# Side-chain swaps in a minibinder for a STAS domain-containing protein

The target is a STAS domain-containing protein from Planctomycetaceae.

Target sequence: MTVQQGGILQVYHVGPLCVAGFGGRDILDTFSVKDIRDELLELVRDHDCETLALDLTGVKLIPSGMLGLLASMRDLDIEIHLYNPSDDIRDVLEITKLNQFMQLHDVEIPY

Starting minibinder: NPDKEYDRKIGTDFFIYLLKNGIDSDDVLKIFFKDFKKDGYDFEKVKKKLKENGVYTKKVAKYYKKYEN

Co-folded model of the target and the binder:
Amino acid sequence: MTVQQGGILQVYHVGPLCVAGFGGRDILDTFSVKDIRDELLELVRDHDCETLALDLTGVKLIPSGMLGLLASMRDLDIEIHLYNPSDDIRDVLEITKLNQFMQLHDVEIPY
Amino acid sequence: NPDKEYDRKIGTDFFIYLLKNGIDSDDVLKIFFKDFKKDGYDFEKVKKKLKENGVYTKKVAKYYKKYEN
Repeated sequence: MTVQQGGILQVYHVGPLCVAGFGGRDILDTFSVKDIRDELLELVRDHDCETLALDLTGVKLIPSGMLGLLASMRDLDIEIHLYNPSDDIRDVLEITKLNQFMQLHDVEIPY
Repeated sequence: NPDKEYDRKIGTDFFIYLLKNGIDSDDVLKIFFKDFKKDGYDFEKVKKKLKENGVYTKKVAKYYKKYEN
């Protein structure tokens, strides 16, 4: 398995399970949601992804546009898993009900 | 900038989606309007879209006014 570090996403694994993250950086405020979306869609499409796992280690806040992006990914017919969301992010996912269609984990990513 | 316009459209549309589904707690309204202010949203465009979608309630307007500056 080759770990790739491109633009915004750090890709840990590809295939029917794609695993990516932000390298432990608190950077969602500094990047365009459009750029993140383009990288995620490329990852999902290029590998026929059925499950996308995002590592949120180090991310403190999640912008409204990013929440909208996560919600829109329901249309891709893939499972969404979020690893290590901060307490603040977990709270936001709960009050917006986004936690109802994605899986949240507080454990090491399995890859 | 066109890239930021996309981001703001997605954020606004998701906010409206939440409001249409009755997800309008004080915390939701604070988080979204605070984020809209931080990220440079055009509050007049946001209000217009909220009204067009029938979700600019008295409660929503209260929080809108707190953050529009």

Every structure here, and every verdict on whether a swap helps, harms or preserves binding, is computed rather than measured.

## Phe32Thr

Can you tell whether Phe32Thr, in the binder's second helix, improves or worsens binding relative to the starting design, our reference? It worsens predicted binding, so the reference stays.

Binder Phe32 rests against target Ser64 and Thr96. Threonine is shorter and less suited to a helix, and may give up that packing without supplying a substitute. The variant has no reliable pose in which to check this.

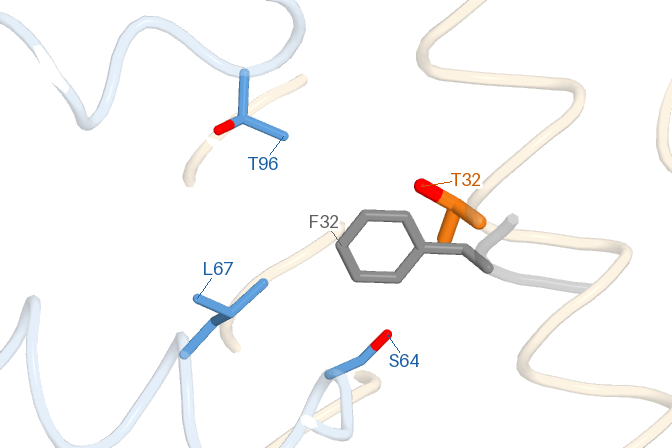
Phe32Thr near target Ser64, Leu67 and Thr96, with the old side chain gray, the new one orange and the target's residues blue. Dashes in these pictures mark polar contacts in a single prediction; only those that persist from model to model count as bonds in the text.

## Leu18Tyr/Tyr41Gln

Does Leu18Tyr/Tyr41Gln improve binding, or is it a liability? It's a predicted liability, and neither swap is kept.

Leu18, in the binder's first helix, meets target Thr96, while the binder's loop residue Tyr41 grazes target Ser64 and Gly65. One swap adds a bulky ring and the other removes one. The variant's placement is uncertain, and either could be responsible.

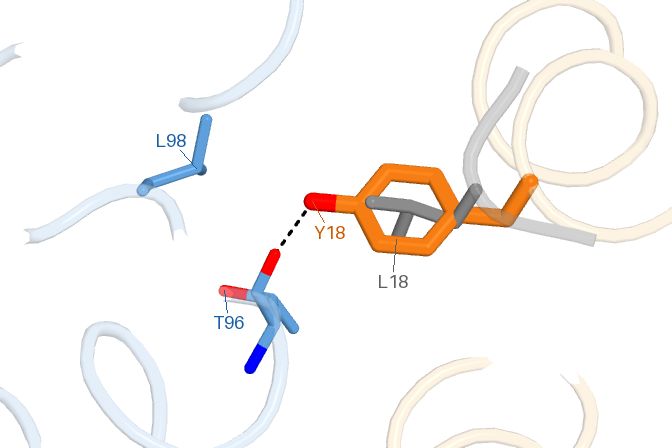
Leu18Tyr beside target Thr96 and Leu98.

## Asp35Ser

Does Asp35Ser weaken or strengthen binding to the target? It weakens modelled binding and is set aside.

From the second helix, binder Asp35 lies against target Pro63 and Ser64 and hydrogen-bonds to both the backbone and side chain of Ser64. The replacement serine is shorter and uncharged, so it probably cannot reproduce that arrangement. No dependable pose emerges.

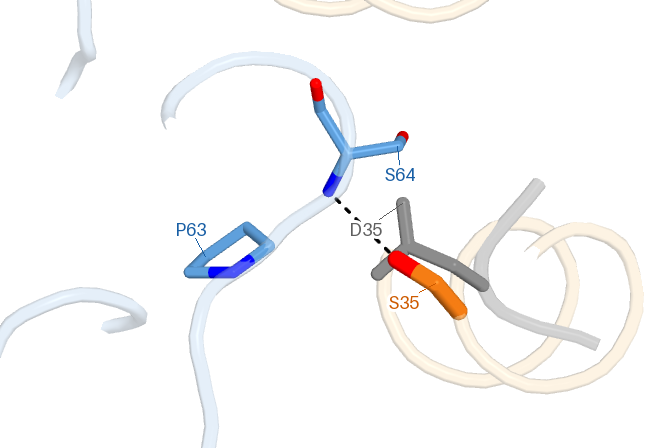
Asp35Ser next to target Pro63 and Ser64.

## Asp35Met

Is the Asp35Met variant an improvement over the reference? No, it's a predicted step backward, and the aspartate stays.

Methionine has ample reach, but its nonpolar chain is a poor partner for the backbone and hydroxyl of target Ser64. Lost hydrogen bonding is a likely cause, although the new contacts are unresolved.

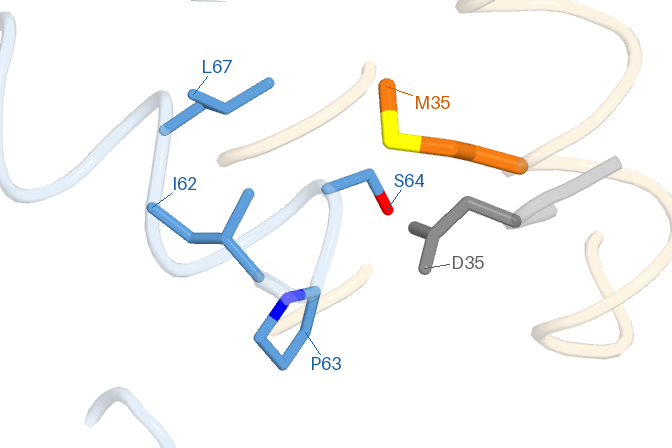
Asp35Met among target Ile62, Pro63, Ser64 and Leu67.

## Ile23Val

Can you tell whether Ile23Val improves or worsens binding? Neither; it looks neutral in the prediction, and the reference is unchanged.

Ile23 sits in a binder loop against target Thr96 and Lys97. Valine, one carbon smaller, still meets Thr96 but lets go of Lys97, which suggests that this spot tolerates a small hydrophobic trim.

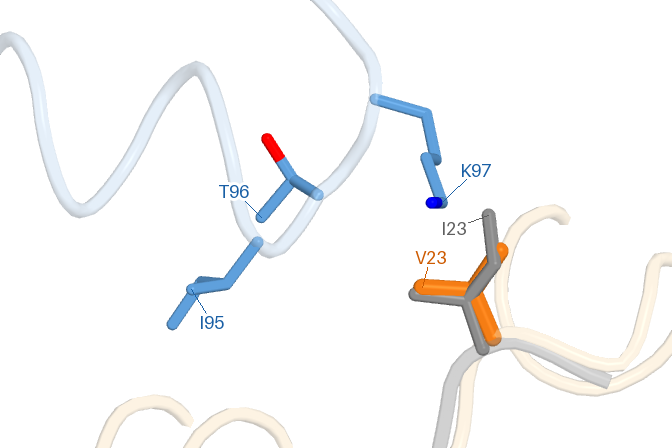
Ile23Val alongside target Ile95, Thr96 and Lys97.

## Asp27Asn

Does Asp27Asn improve binding, or is it a liability? It's predicted to be a severe liability and is dropped.

Binder Asp27, in the second helix, only brushes target Ile95, and the variant cannot be placed with confidence. So faint a contact doesn't explain so large a loss. The charge may matter to the binder's own structure.

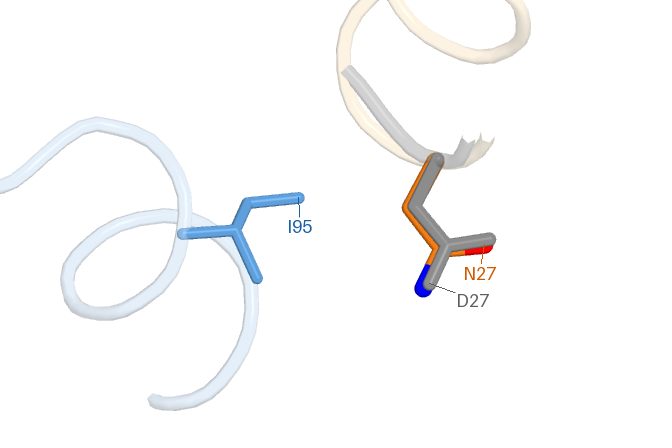
Asp27Asn near target Ile95, with the variant laid onto the reference's pose.

## Phe32Asn

Does Phe32Asn weaken or strengthen binding? Neither; computed binding is steady, and the reference keeps Phe32.

The ring's packing against target Ser64 and Thr96 gives way to hydrogen bonds from asparagine to the backbone and side chain of Ser64. These may offset the missing ring in a way threonine does not. The binder also adopts a different pose, so the exchange is more than local.

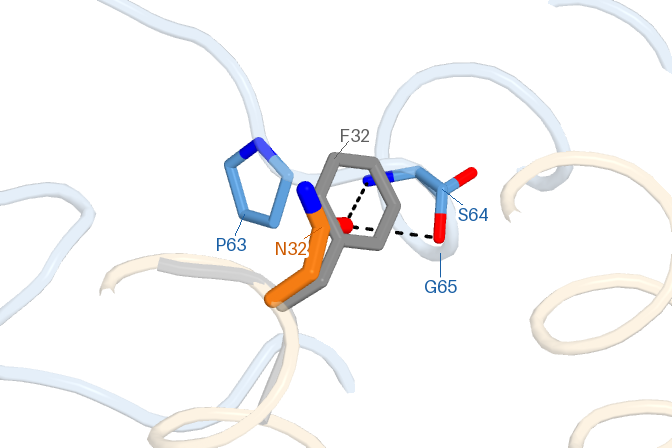
Phe32Asn near target Pro63, Ser64 and Gly65, with the old binder laid onto the new pose.

## Asp35Ala

Is the Asp35Ala variant an improvement over the reference? No, it's a long step backward in predicted binding and is discarded.

Alanine suits a helix, but its methyl group cannot make the hydrogen bonds that binder Asp35 forms with target Ser64. No convincing pose remains, consistent with those bonds helping to position the binder.

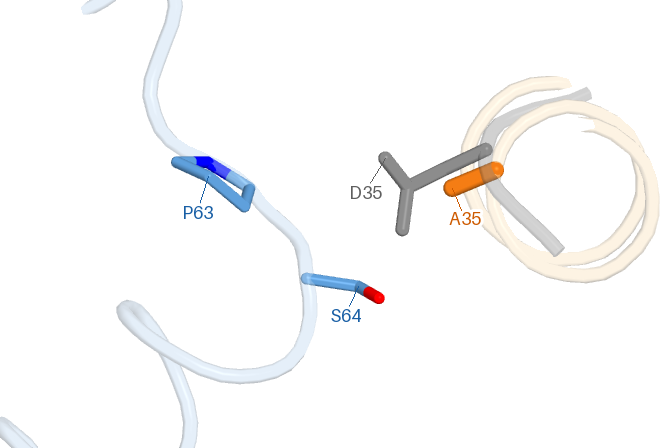
Asp35Ala facing target Pro63 and Ser64.

## Ile10Phe

Can you tell whether Ile10Phe improves or worsens binding? It worsens it in the prediction, so the reference stands.

Ile10, in the binder's first helix, lies over target Gly65 and Gly68. Glycines have no side chain and let a neighbor come close to the helix backbone. A rigid ring may be too large for that close fit, though its position is uncertain.

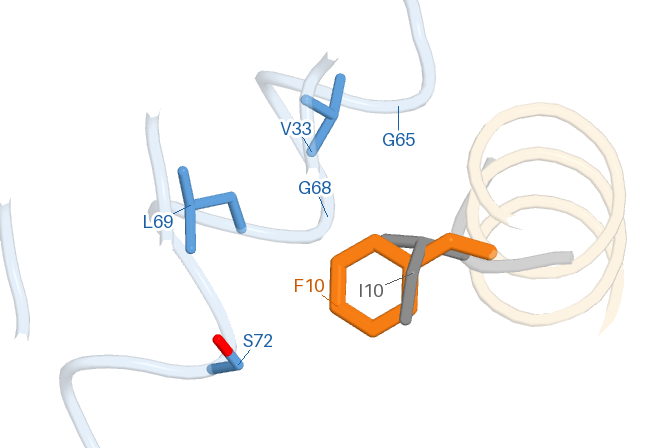
Ile10Phe among target Val33, Gly65, Gly68, Leu69 and Ser72.

## Asp35Asn

Does Asp35Asn improve binding, or is it a liability? It's a major predicted liability and is not kept.

Asparagine nearly matches aspartate in shape, yet the variant finds no trustworthy pose. The swap removes the charge and replaces an oxygen that accepts hydrogen bonds with a group that donates them. Target Ser64 therefore seems to favor the carboxylate itself.

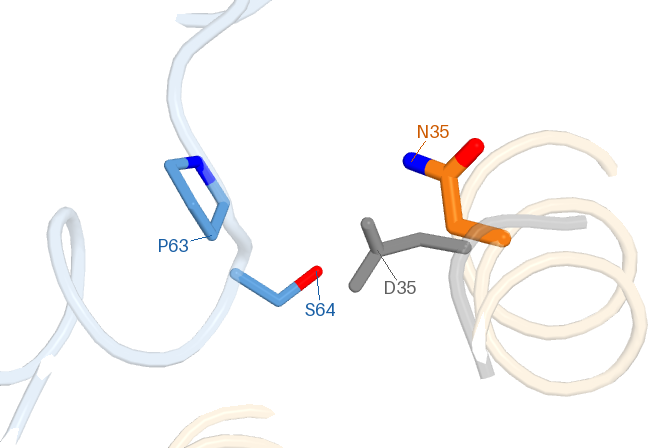
Asp35Asn beside target Pro63 and Ser64.

## Lys38Arg

Does Lys38Arg weaken or strengthen binding? Neither; it's expected to hold steady, and lysine is retained.

Lys38, in the binder's second helix, makes glancing contact with target Asp29, whereas arginine leans on target Leu61. Both side chains are long and positive, and the added packing brings no evident benefit.

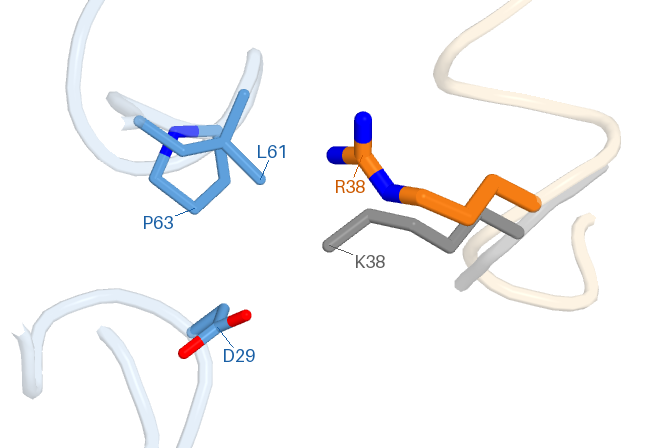
Lys38Arg near target Asp29, Leu61 and Pro63.

## Asp3Leu

Is the Asp3Leu variant an improvement over the reference? No, it's a computed step backward, so Asp3 remains.

Binder Asp3 sits close to the target's own Asp35, a like charge. Leucine should relieve that repulsion, yet the pose becomes unreliable, and the contacts don't explain why. Aspartate often stabilizes the beginning of a helix, which may be its role in the binder's first helix.

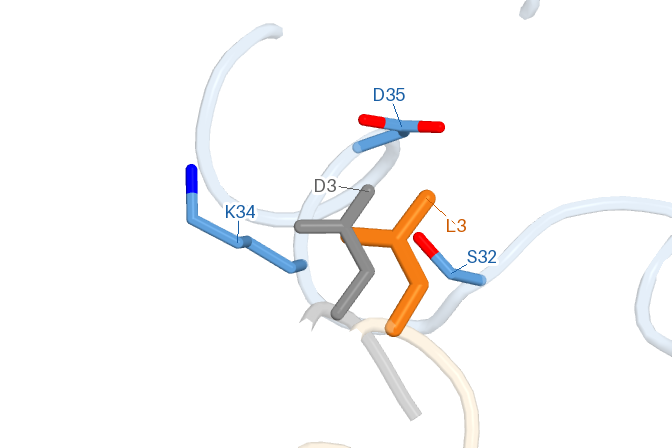
Asp3Leu near target Ser32, Lys34 and Asp35.

## Phe36Lys

Can you tell whether Phe36Lys improves or worsens binding? It sharply worsens predicted binding and is left behind.

Phe36, in the binder's second helix, only skims target Ser64, too little to account for the loss, and lysine's contacts cannot be assigned. The ring may support the binder's hydrophobic core, where a charge would be costly.

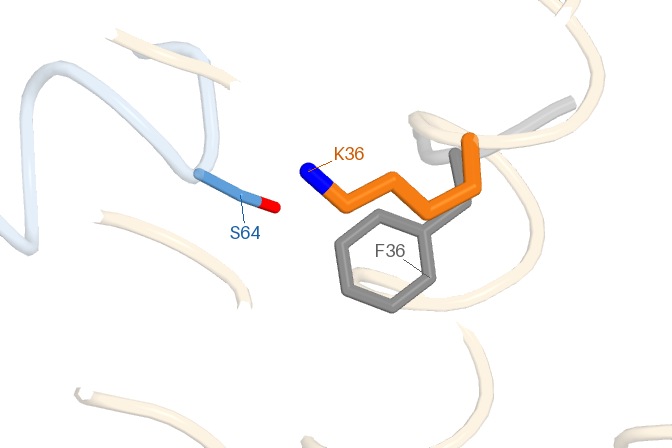
Phe36Lys near target Ser64, with the variant laid onto the reference's pose.

## Asp39Arg

Does Asp39Arg improve binding, or is it a liability? It improves predicted binding, and this variant becomes the reference.

Asp39, in the binder's second helix, hardly reaches target Pro63. Arginine settles against that proline and forms a salt bridge with target Asp29, so a longer side chain able to pair with the acid appears to suit this loop region. Elsewhere, binder Tyr6 gains packing with target Val33, and binder Ile10 with target Leu69.

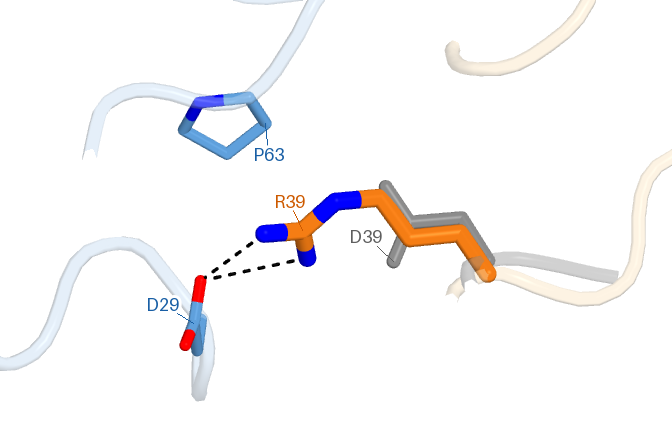
Asp39Arg with target Asp29 and Pro63.

## Ile10Leu/Arg39Tyr

Does Ile10Leu/Arg39Tyr weaken or strengthen binding? It strengthens modelled binding, and both swaps enter the reference.

Binder Leu10 keeps isoleucine's contact with target Gly65 but not those with Gly68 and Leu69. Binder Tyr39 trades the salt bridge for a hydrogen bond to target Asp29 and lies against both Asp29 and Pro63. A ring tipped with a hydroxyl plausibly suits a proline beside an acid, but neither swap can be credited alone.

Binder Tyr41 also gains a hydrogen bond to target Ser64, where binder Asp35 now concentrates its packing. Binder Tyr6 loses contact with target Val33, and binder Ile23 with target Thr96.

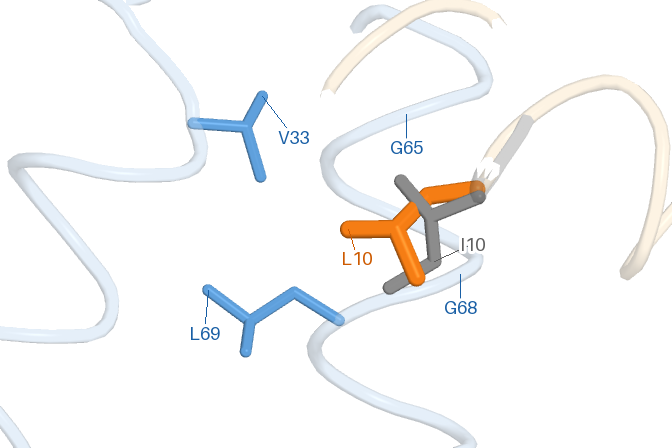
Ile10Leu among target Val33, Gly65, Gly68 and Leu69.

## Asp35Asn alongside Leu10 and Tyr39

Is Asp35Asn an improvement over the updated reference? No, it's again a large predicted step backward, and the aspartate stays.

Binder Asp35 still hydrogen-bonds to the backbone and side chain of target Ser64, and asparagine again leaves the pose in doubt. The new contacts nearby apparently cannot stand in for the carboxylate.

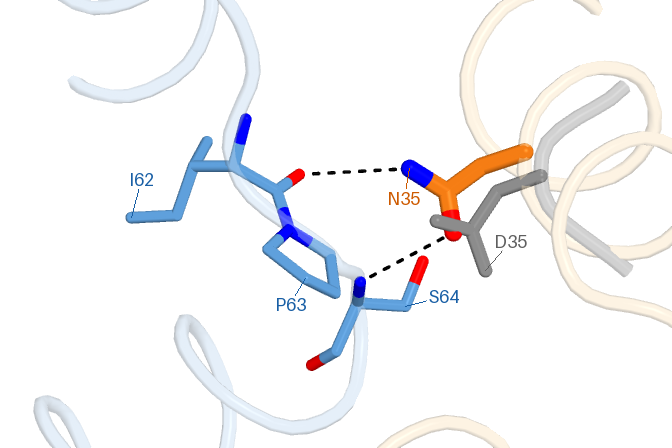
Asp35Asn near target Ile62, Pro63 and Ser64.

## Gly11Ser/Tyr41Leu

Can you tell whether Gly11Ser/Tyr41Leu improves or worsens binding? It greatly worsens computed binding, and neither swap goes forward.

Gly11, in the binder's first helix, lightly touches target Ser64 and Gly65, where even serine might crowd the fit. In the binder's loop, leucine cannot make Tyr41's hydrogen bond to target Ser64. The pose is unresolved, and either swap or both could cause the loss.

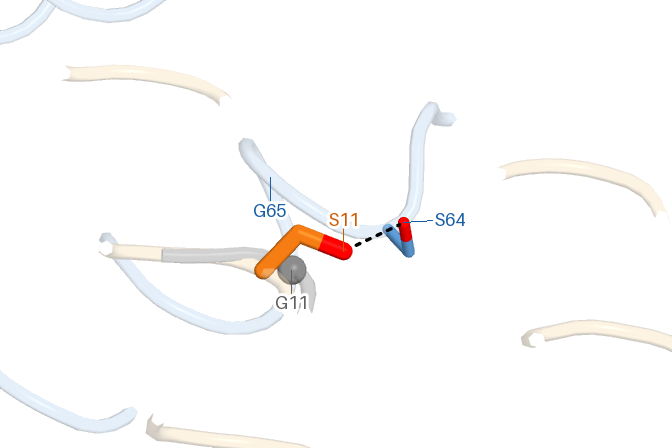
Gly11Ser opposite target Ser64 and Gly65.

## Ile31Phe

Does Ile31Phe improve binding, or is it a liability? It improves predicted binding by a wide margin and joins the reference.

Ile31, in the binder's second helix, scarcely reaches target Val92 and Ile95. Phenylalanine presses against target Ser64, Leu67 and Val92, while binder Asp27 comes to rest on target Ile95. The larger ring probably fills a mostly hydrophobic space between target helices that isoleucine leaves open.

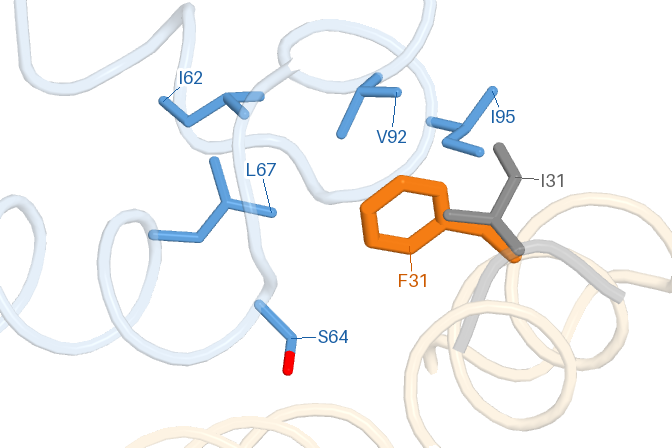
Ile31Phe among target Ile62, Ser64, Leu67, Val92 and Ile95.

## Ile10Leu/Ile31Phe/Asp39Tyr

The best design overall carries Ile10Leu/Ile31Phe/Asp39Tyr. It ranks far above the start in predicted binding, and its interface is modelled with confidence.

Final sequence: NPDKEYDRKLGTDFFIYLLKNGIDSDDVLKFFFKDFKKYGYDFEKVKKKLKENGVYTKKVAKYYKKYEN

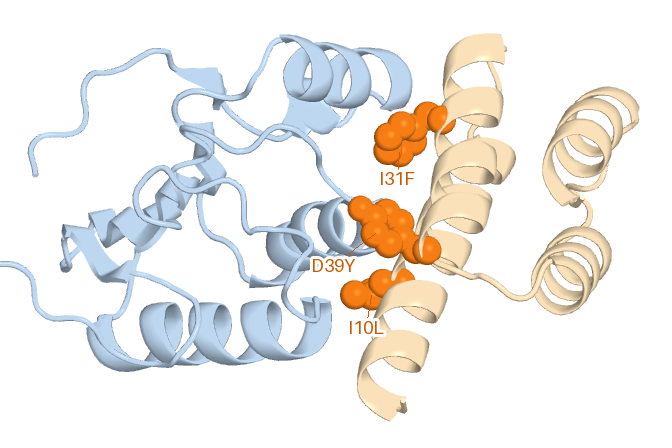
The whole final complex, with the target pale blue, the binder pale orange and the side chains of Ile10Leu/Ile31Phe/Asp39Tyr as orange spheres.

## What this target wants from a binder

The predictions favor an interface built around target Ser64, with aspartate at binder position 35 hydrogen-bonding to its backbone and side chain. Serine and methionine do worse there, and alanine and asparagine far worse. Close by, they favor phenylalanine at binder position 31, reaching target Leu67 and Val92. Position 39 suits a side chain that can both cover target Pro63 and bond with target Asp29: arginine helps alone, and tyrosine does better when paired with Leu10.

On the binder's first helix, position 10 favors leucine or isoleucine over a bulky ring against target Gly65. Binder Tyr6 and Asp7 hydrogen-bond to the target helix bearing Val33, Lys34 and Arg37, and binder Phe14 covers the patch around target Leu67, Ala71 and Leu98, though no variant tests these residues.

The predictions also favor keeping binder Asp3, Asp27 and Phe36, whose contacts understate their apparent value. Threonine at position 32 is best avoided, as are the pairs Leu18Tyr/Tyr41Gln and Gly11Ser/Tyr41Leu. Valine at 23, arginine at 38 and, with a changed pose, asparagine at 32 are tolerated without a predicted gain.